Researcher: The target is the flagellar protein FliJ from Hyphomicrobiales: MLPCPESDDVAVRQDALRREMKARLRADLRKAMKDRCNIETKVIRVLVAAIDNAEAPSVEAGDTASVHHDFLSGLAEVERPLLSRSRVRHILSTEVQERERAAAELERLEEMDRAEALRAEALIARRYIE

The starting binder is a nanobody: QLQLVESGGGLVQPGGSLRLSCEASGFTFSRSGMGWYRQAPGKQRELVAFIFSRGFTYYADSVKGRFTISRDNAKNTVYLQMNSLRPEDTAIYYCATAGPFKSMVNPEDLYWGKGTPVTVSS

The two are predicted to dock like this:
Amino acid sequence: MLPCPESDDVAVRQDALRREMKARLRADLRKAMKDRCNIETKVIRVLVAAIDNAEAPSVEAGDTASVHHDFLSGLAEVERPLLSRSRVRHILSTEVQERERAAAELERLEEMDRAEALRAEALIARRYIE
Amino acid sequence: QLQLVESGGGLVQPGGSLRLSCEASGFTFSRSGMGWYRQAPGKQRELVAFIFSRGFTYYADSVKGRFTISRDNAKNTVYLQMNSLRPEDTAIYYCATAGPFKSMVNPEDLYWGKGTPVTVSS
């Protein structure tokens, strides 16, 4: 008697959490655009793009020189990288750190309006790192 | 010297409302971002709401839609209107600022008020 397939709690849960995060970001983007919240819209678009870019096919895999005839077949499939929860968290943390670093530099230069805008962007991005 | 004095906390039933106030002195209030944080027993202090000097507001997801932060630069005062209160909102509420022209990133760089306790209980 073969046991019924059970969802692998780790793999299925991690995939569901990744889809949930992307769905959350896209839902929040739609709401921010509808409400005309320009700063939130800008930040959420950047976060979605950063995650989407990390999911793009690897250029390094396509540049492996020893297999020239694969492209000629026209049947080659480009593998998509699977994003772990850890990788998504790192991507988001990088976006936060870049904004905080830029804001600190602008504060040193006494460009306070621009610094404050970047601080607001960083707070919005931090919402998604939990 | 920089001072932040919170008031308006108390005991309230679930579904009730409270308005917290924080009077600030000793710095250029109109050029400073102001925040409300809270700390429940056994938990880390968390940002609840923040208002920037240019008026942009931020809210934690757990309070969005129920709490409203506002400021009155003429009175050097920031407010937190708390509606539809839940037992989970029970905490000591702290007013905080990094002062003018400073980052809110590092908690050890923040100036804190003494806190005002809020209890939501039937």

How does it sit, with residues numbered sequentially along each chain rather than by an antibody scheme?

Modeller: Every structure and binding effect here is a computed prediction, not a measurement. The binder's CDR2 lies against a helical face of the target. Phe52 rests on target Glu116, Arg119, Ala120 and Leu123, while Ser53 and Arg54 hydrogen-bond to that glutamate. Binder Leu47, Phe50 and Tyr58 gather around target Leu123, and framework Asp61 forms a salt bridge with target Arg127. From CDR3, Ser103 and Val105 reach target Arg119 and Glu100, respectively.

Researcher: What's the likely effect of p.Phe56Ile in the binder?

Modeller: Likely a gain in binding. This CDR2 position trades contact with target Ile39 and Ala120 for contact with Ala117. A compact, branched hydrophobic side chain may fit against the helix more easily than a ring. The variant becomes the parent, the best design so far and the basis for the next round.

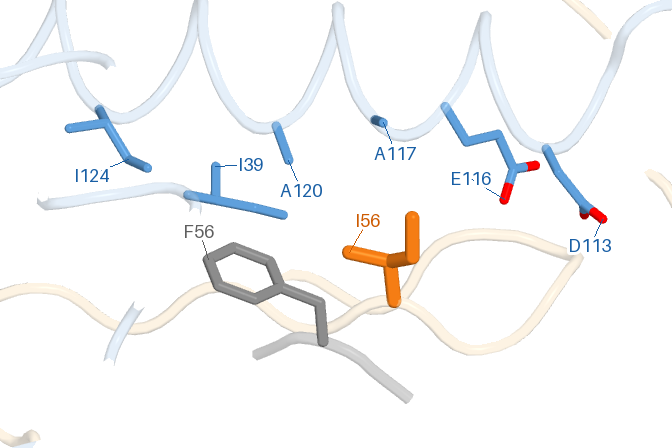
Binder p.Phe56Ile, with the old side chain gray, the new one orange, and target residues including Ile39, Ala117 and Ala120 blue. Here and below, any dashes link polar atoms that lie close in one sampled model; the description keeps to bonds found in a majority of the models.

Researcher: Is p.Arg54Gln/p.Tyr58Phe a neutral change as far as binding goes?

Modeller: No, it's predicted to be highly detrimental, and no reliable placement emerges. In the parent, Arg54 forms a salt bridge with target Asp113, and Tyr58 lies against target Leu123 and Ile124. Glutamine removes the charge and phenylalanine the hydroxyl, but their costs can't be separated.

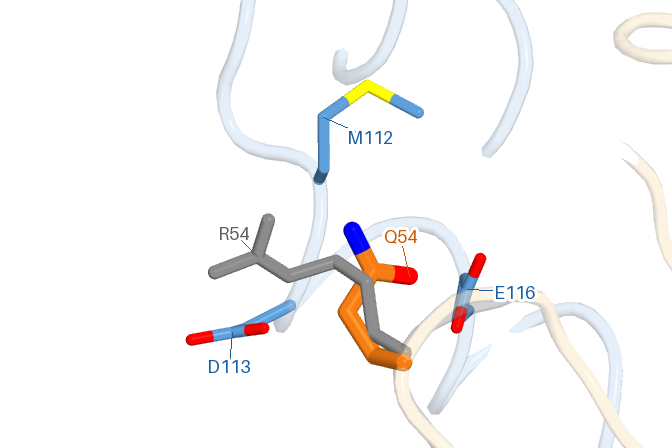
Binder p.Arg54Gln, overlaid on the parent's pose beside target Met112, Asp113 and Glu116.

Researcher: Determine whether binding rises after p.Phe52Tyr/p.Ser53Arg.

Modeller: No, predicted binding falls steeply, with no trustworthy docked arrangement. Tyrosine adds a polar group to a ring seated by target Ala120 and Leu123. Arginine, though opposite in charge to target Glu116, is much larger than the serine bonded there. Either could crowd a close fit.

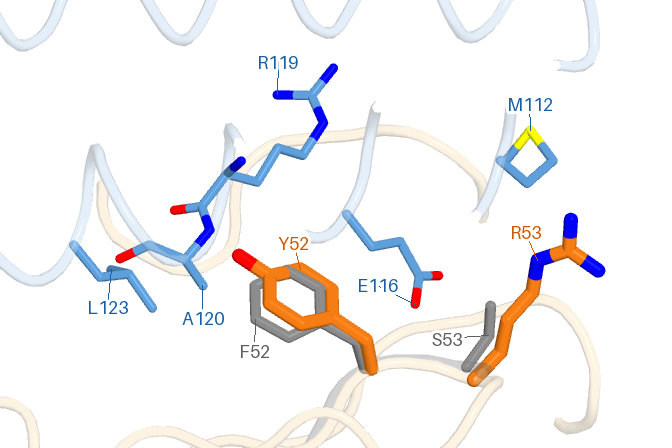
Binder p.Phe52Tyr/p.Ser53Arg, overlaid on the parent's pose near target Glu116, Ala120 and Leu123.

Researcher: Tell me whether p.Phe101Gly/p.Met104Tyr affects how the binder binds the target.

Modeller: It seems to: modelled binding improves, and both CDR3 mutations are kept. Position 101 gives up packing against target Met112, and the glycine only grazes target Glu107 and Arg119. Tyr104 leans on that arginine, where methionine had no lasting partner, and binder Val105 gains target Ala122. The loop may settle better, though neither mutation can take sole credit.

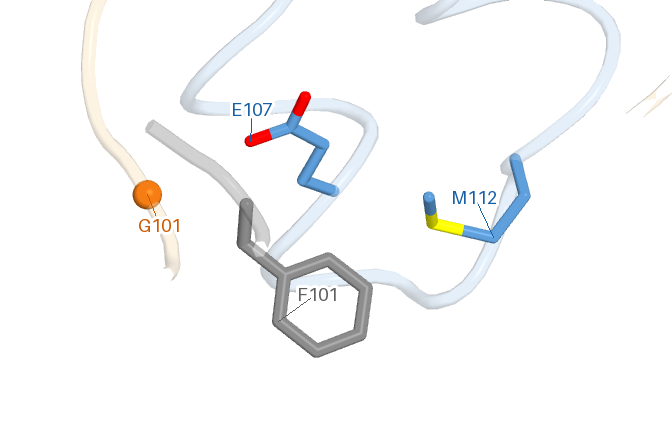
Binder p.Phe101Gly with target Glu107 and Met112.

Researcher: Would the p.Val105Arg variant be preferred over the parent for engaging the target?

Modeller: No, the parent is expected to bind far better. Its Val105 nestles among target Val96, Glu100, Ala122 and Leu123, with a backbone hydrogen bond to target Arg126. The variant can't be placed with confidence. A long, positive side chain probably suits neither that largely nonpolar niche nor the nearby arginine.

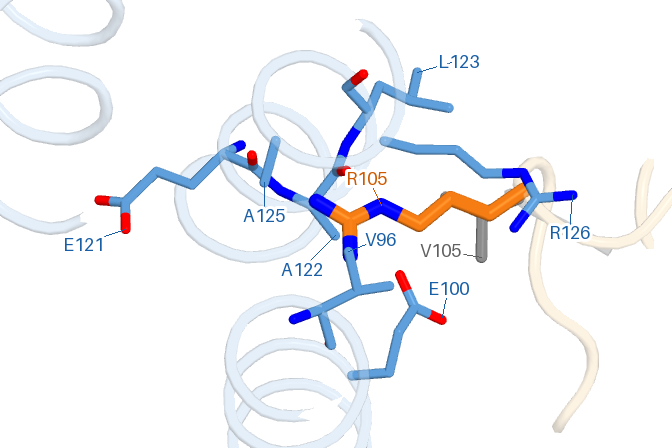
Binder p.Val105Arg, overlaid on the parent's pose among target Val96, Glu100, Ala122, Leu123 and Arg126.

Researcher: Quick question: does p.Arg31Tyr/p.Tyr58Phe make the binder bind better?

Modeller: No, it's predicted to bind worse. In CDR1, Arg31 loses its salt bridge to target Glu110, and tyrosine finds no stable substitute. Phe58 still meets target Ile124 and Arg127, but loses the hydrogen bond to Arg127 and the contact with Leu123. Binder Ile56 also leaves target Ala117. Either lost polar interaction could matter.

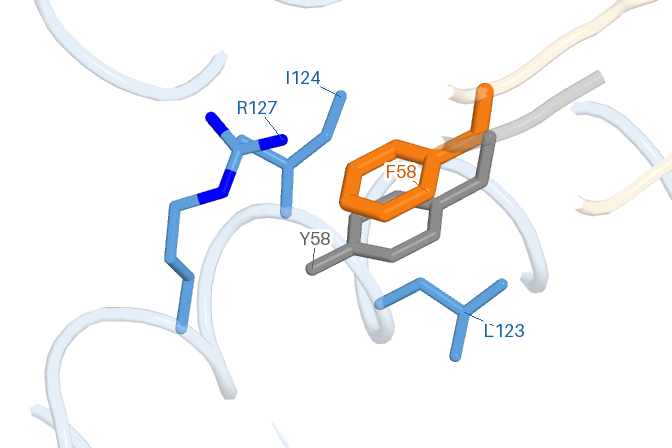
Binder p.Tyr58Phe with target Leu123, Ile124 and Arg127.

Researcher: What's the likely effect of p.Phe52Tyr/p.Ser53Arg now that the parent has a different CDR3?

Modeller: Likely a large loss in binding, again without a dependable pose. The parent's Phe52 still covers the target helix from Glu116 to Leu123, and Ser53 still bonds to target Glu116. The repeat suggests a local CDR2 problem that this CDR3 doesn't offset.

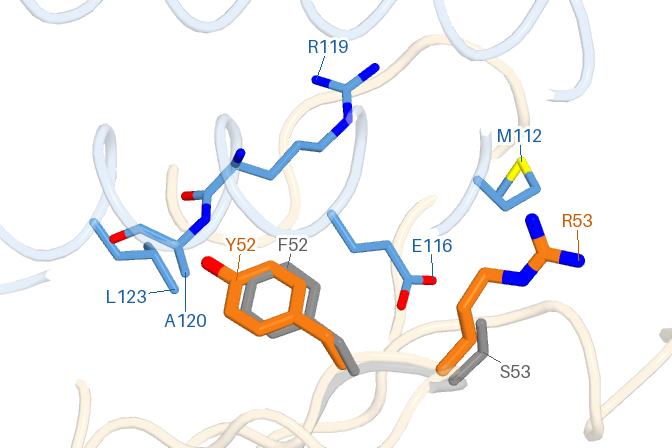
Binder p.Phe52Tyr/p.Ser53Arg, superimposed on the parent's pose by target Glu116, Arg119 and Leu123.

Researcher: Is p.Arg54Met/p.Tyr58Ala neutral for binding?

Modeller: No, it's computed to be very damaging, leaving the binder's position uncertain. Methionine is long but can't reproduce Arg54's salt bridge to target Asp113. Alanine removes both the ring lying across target Leu123, Ile124 and Arg127 and the hydroxyl bonded to that arginine. Two separate holds on the helix probably weaken together.

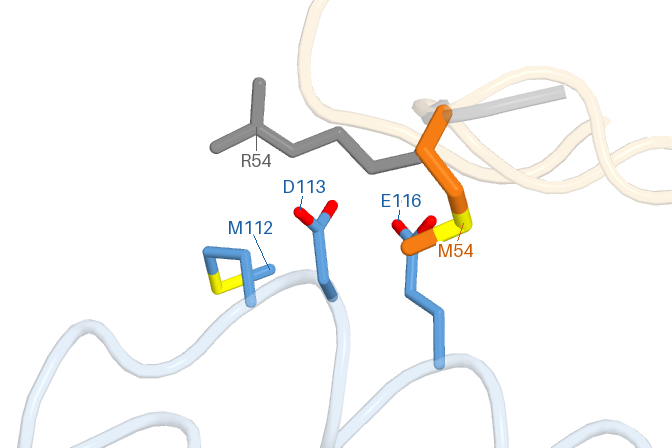
Binder p.Arg54Met, overlaid on the parent's pose beside target Met112, Asp113 and Glu116.

Researcher: Determine whether binding rises after p.Phe50Arg/p.Ser53Asn.

Modeller: No, it drops sharply in the prediction, and no convincing complex forms. Arginine puts a charge where Phe50 touches the target's hydrophobic Leu123. Asparagine can hydrogen-bond, but may not match serine's geometry at target Glu116. Either mutation could be responsible.

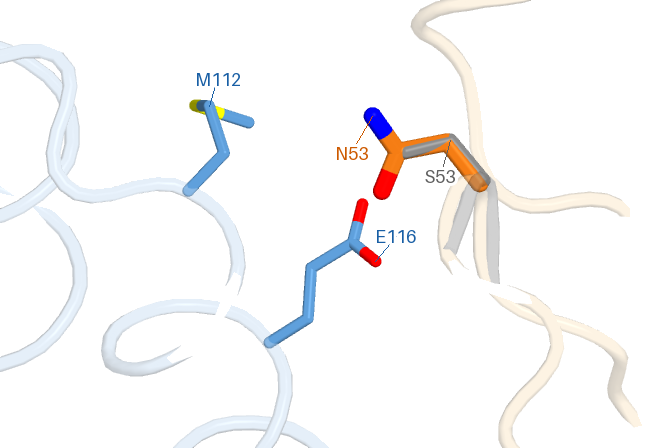
Binder p.Ser53Asn, overlaid on the parent's pose near target Met112 and Glu116.

Researcher: Tell me whether p.Lys102Val/p.Val105Phe affects binding.

Modeller: It seems to: predicted binding weakens. Lys102 only brushes target Arg119, and valine there has no consistent contact. Phe105 retains target Leu123 but loses Val96, Glu100, Ala122 and the backbone bond to Arg126. The ring may be too bulky, although it isn't tested alone. Binder Asp61 moves away from the similarly charged target Glu40, apparently too small a compensation.

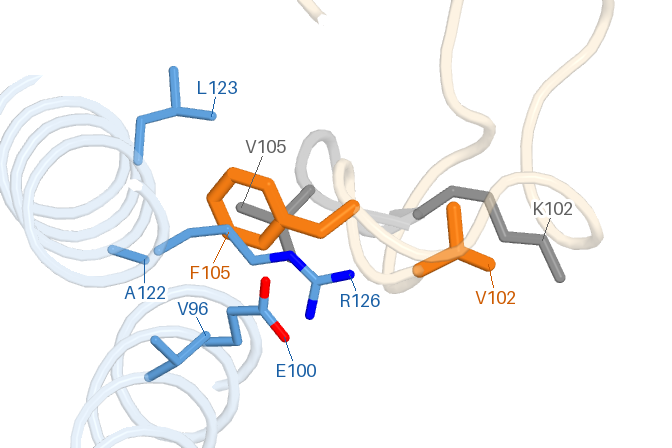
Binder p.Lys102Val/p.Val105Phe with target Val96, Glu100, Ala122, Leu123 and Arg126.

Researcher: Would p.Ser103Ala be preferred over the parent?

Modeller: No, the parent is predicted to bind better. Ser103 hydrogen-bonds to target Glu100, whereas alanine lacks the hydroxyl and merely skims target Arg119. Binder Ile56 also loses target Ala117. In this version of CDR3, the serine's bond may help steady the binder.

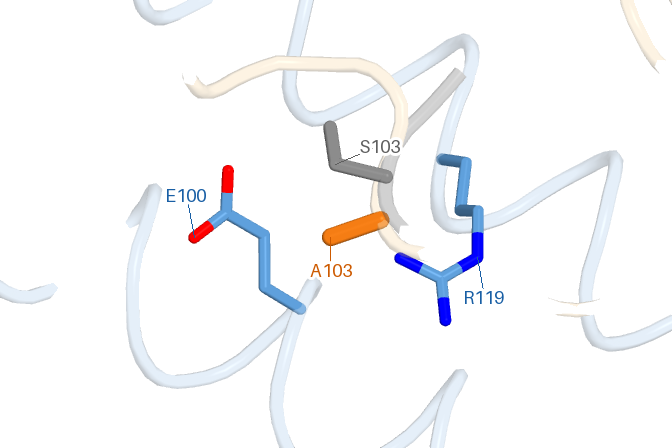
Binder p.Ser103Ala with target Glu100 and Arg119.

Researcher: Quick question: does p.Ile56Tyr/p.Asp109Asn improve binding?

Modeller: No, modelled binding is much worse. Tyr56 exchanges target Glu116 and Ala117 for Ile39 and Ala120, the partners of the starting phenylalanine. Binder Asp61 again escapes target Glu40, without rescuing the variant. This fits a preference for isoleucine over rings at 56. Neither residue at binder position 109 holds a target contact, but an indirect effect on CDR3 remains possible.

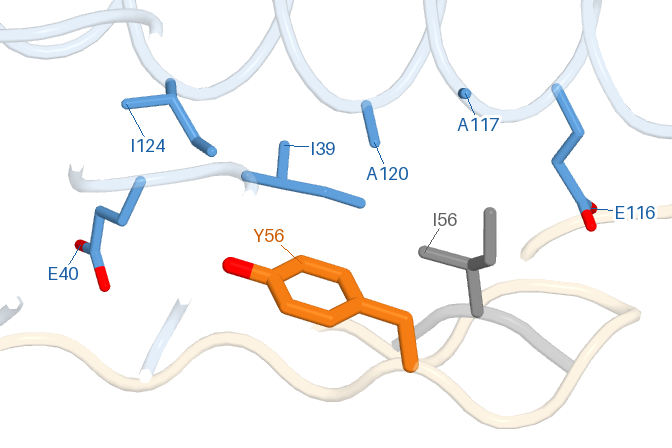
Binder p.Ile56Tyr with target residues including Ile39, Glu116, Ala117 and Ala120.

Researcher: What's the likely effect of p.Lys102Ser/p.Tyr104Ser?

Modeller: Likely a gain in binding, and this becomes the parent. The new serines touch little: Ser102 grazes target Glu107 and Met112 instead of Arg119, and Ser104 replaces tyrosine's packing on target Arg119 with glancing contacts there and at Glu107.

Elsewhere, binder Ser103 switches from target Glu100 to Glu107, bonding through both backbone and side chain. Binder Asp61 leaves target Glu40 and gains a salt bridge with target Arg24, while binder Phe50 loses target Leu123. The smaller side chains may together let the binder reseat.

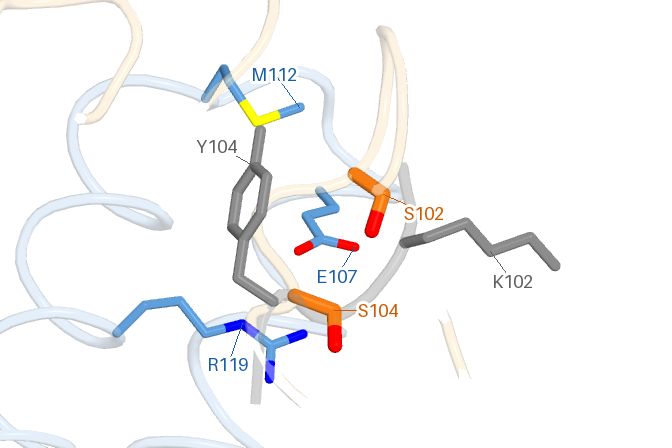
Binder p.Lys102Ser/p.Tyr104Ser near target Glu107, Met112 and Arg119, with the old binder overlaid on the new pose.

Researcher: Is p.Tyr58Phe/p.Val105Leu a neutral change?

Modeller: No, it's predicted to be detrimental. Phe58 keeps target Leu123 and Arg127 but loses Ile124, while Leu105 touches target Leu123 just as valine now does. Binder Ser103 gains a backbone bond to target Arg119, but binder Ile56 loses target Ala117. Thinner CDR2 packing may explain the loss, whichever mutation causes it.

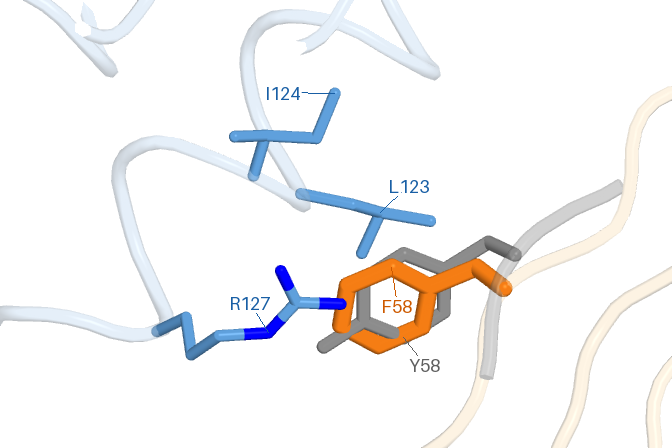
Binder p.Tyr58Phe beside target Leu123, Ile124 and Arg127.

Researcher: Determine whether binding rises after p.Phe52Asn/p.Arg54Asn.

Modeller: No, computed binding falls a long way, with no credible placement. Small, neutral amides replace both the ring covering target Glu116, Arg119 and Ala120 and the charge paired with target Asp113. They probably can't do either job.

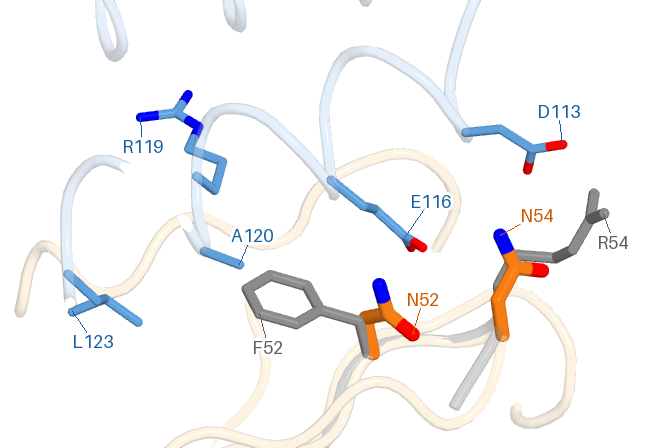
Binder p.Phe52Asn/p.Arg54Asn, overlaid on the parent's pose by target Asp113, Glu116, Arg119 and Ala120.

Researcher: Tell me whether p.Ser103Ala affects binding in the current parent.

Modeller: It doesn't appear to: predicted binding is about level, so serine stays. Alanine loses the side-chain bonds to target Glu107 and Arg119 and the packing on Ala115 and Arg119. It keeps contact with target Glu116 and the backbone bond to Glu107. That bond needs no hydroxyl, which may explain why alanine is now tolerated.

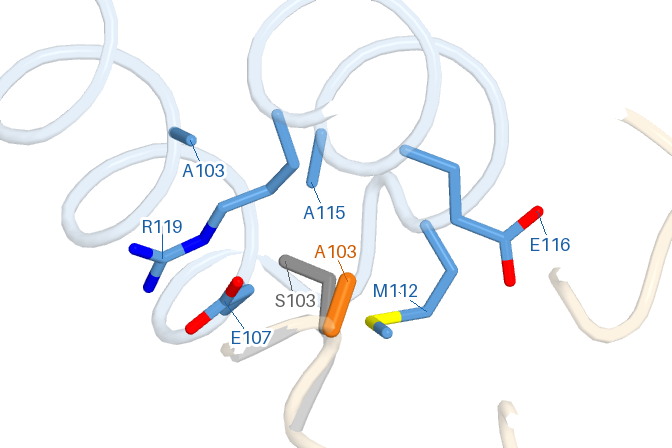
Binder p.Ser103Ala with target residues including Glu107, Ala115, Glu116 and Arg119.

Researcher: Which design comes out best overall?

Modeller: The one carrying p.Phe56Ile/p.Phe101Gly/p.Lys102Ser/p.Met104Ser relative to the start: QLQLVESGGGLVQPGGSLRLSCEASGFTFSRSGMGWYRQAPGKQRELVAFIFSRGITYYADSVKGRFTISRDNAKNTVYLQMNSLRPEDTAIYYCATAGPGSSSVNPEDLYWGKGTPVTVSS

It is predicted to bind far better than the starting design, with moderate confidence in the modelled interface.

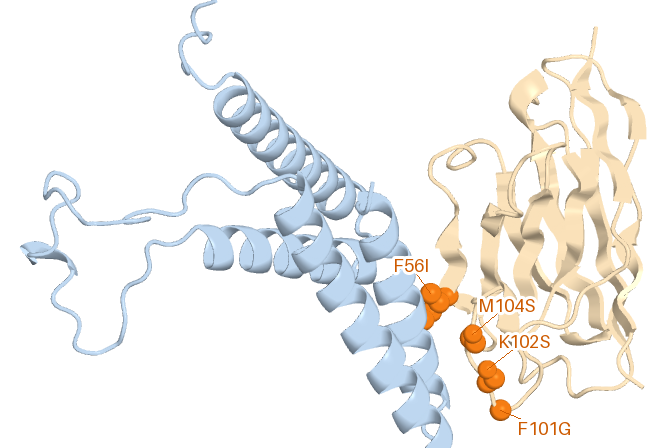
The whole final complex, with the target pale blue, the binder pale orange and side chains that differ from the start as orange spheres.

Researcher: What does this target want from a binder?

Modeller: The predictions favor a CDR2 matched to both the acidic and the nonpolar parts of the helix. That means a small hydrogen-bonding Ser53 at target Glu116, a positive Arg54 at target Asp113, an aromatic Phe52 over target Ala120, a compact Ile56 at target Ala117, and Tyr58 across target Leu123, Ile124 and Arg127. Of these, only position 56 is tested alone. Framework Asp61 adds salt bridges to target Arg24 and Arg127, and framework Lys64 one to target Glu40.

In CDR3, they favor small residues at 101, 102 and 104 in combination, a backbone bond from 103 to target Glu107, and a modest hydrophobic valine at 105 against target Leu123. They disfavor arginine at 105, rings at 56, and paired mutations that enlarge 53 or 105, remove the charge at 54 or strip the hydroxyl from 58.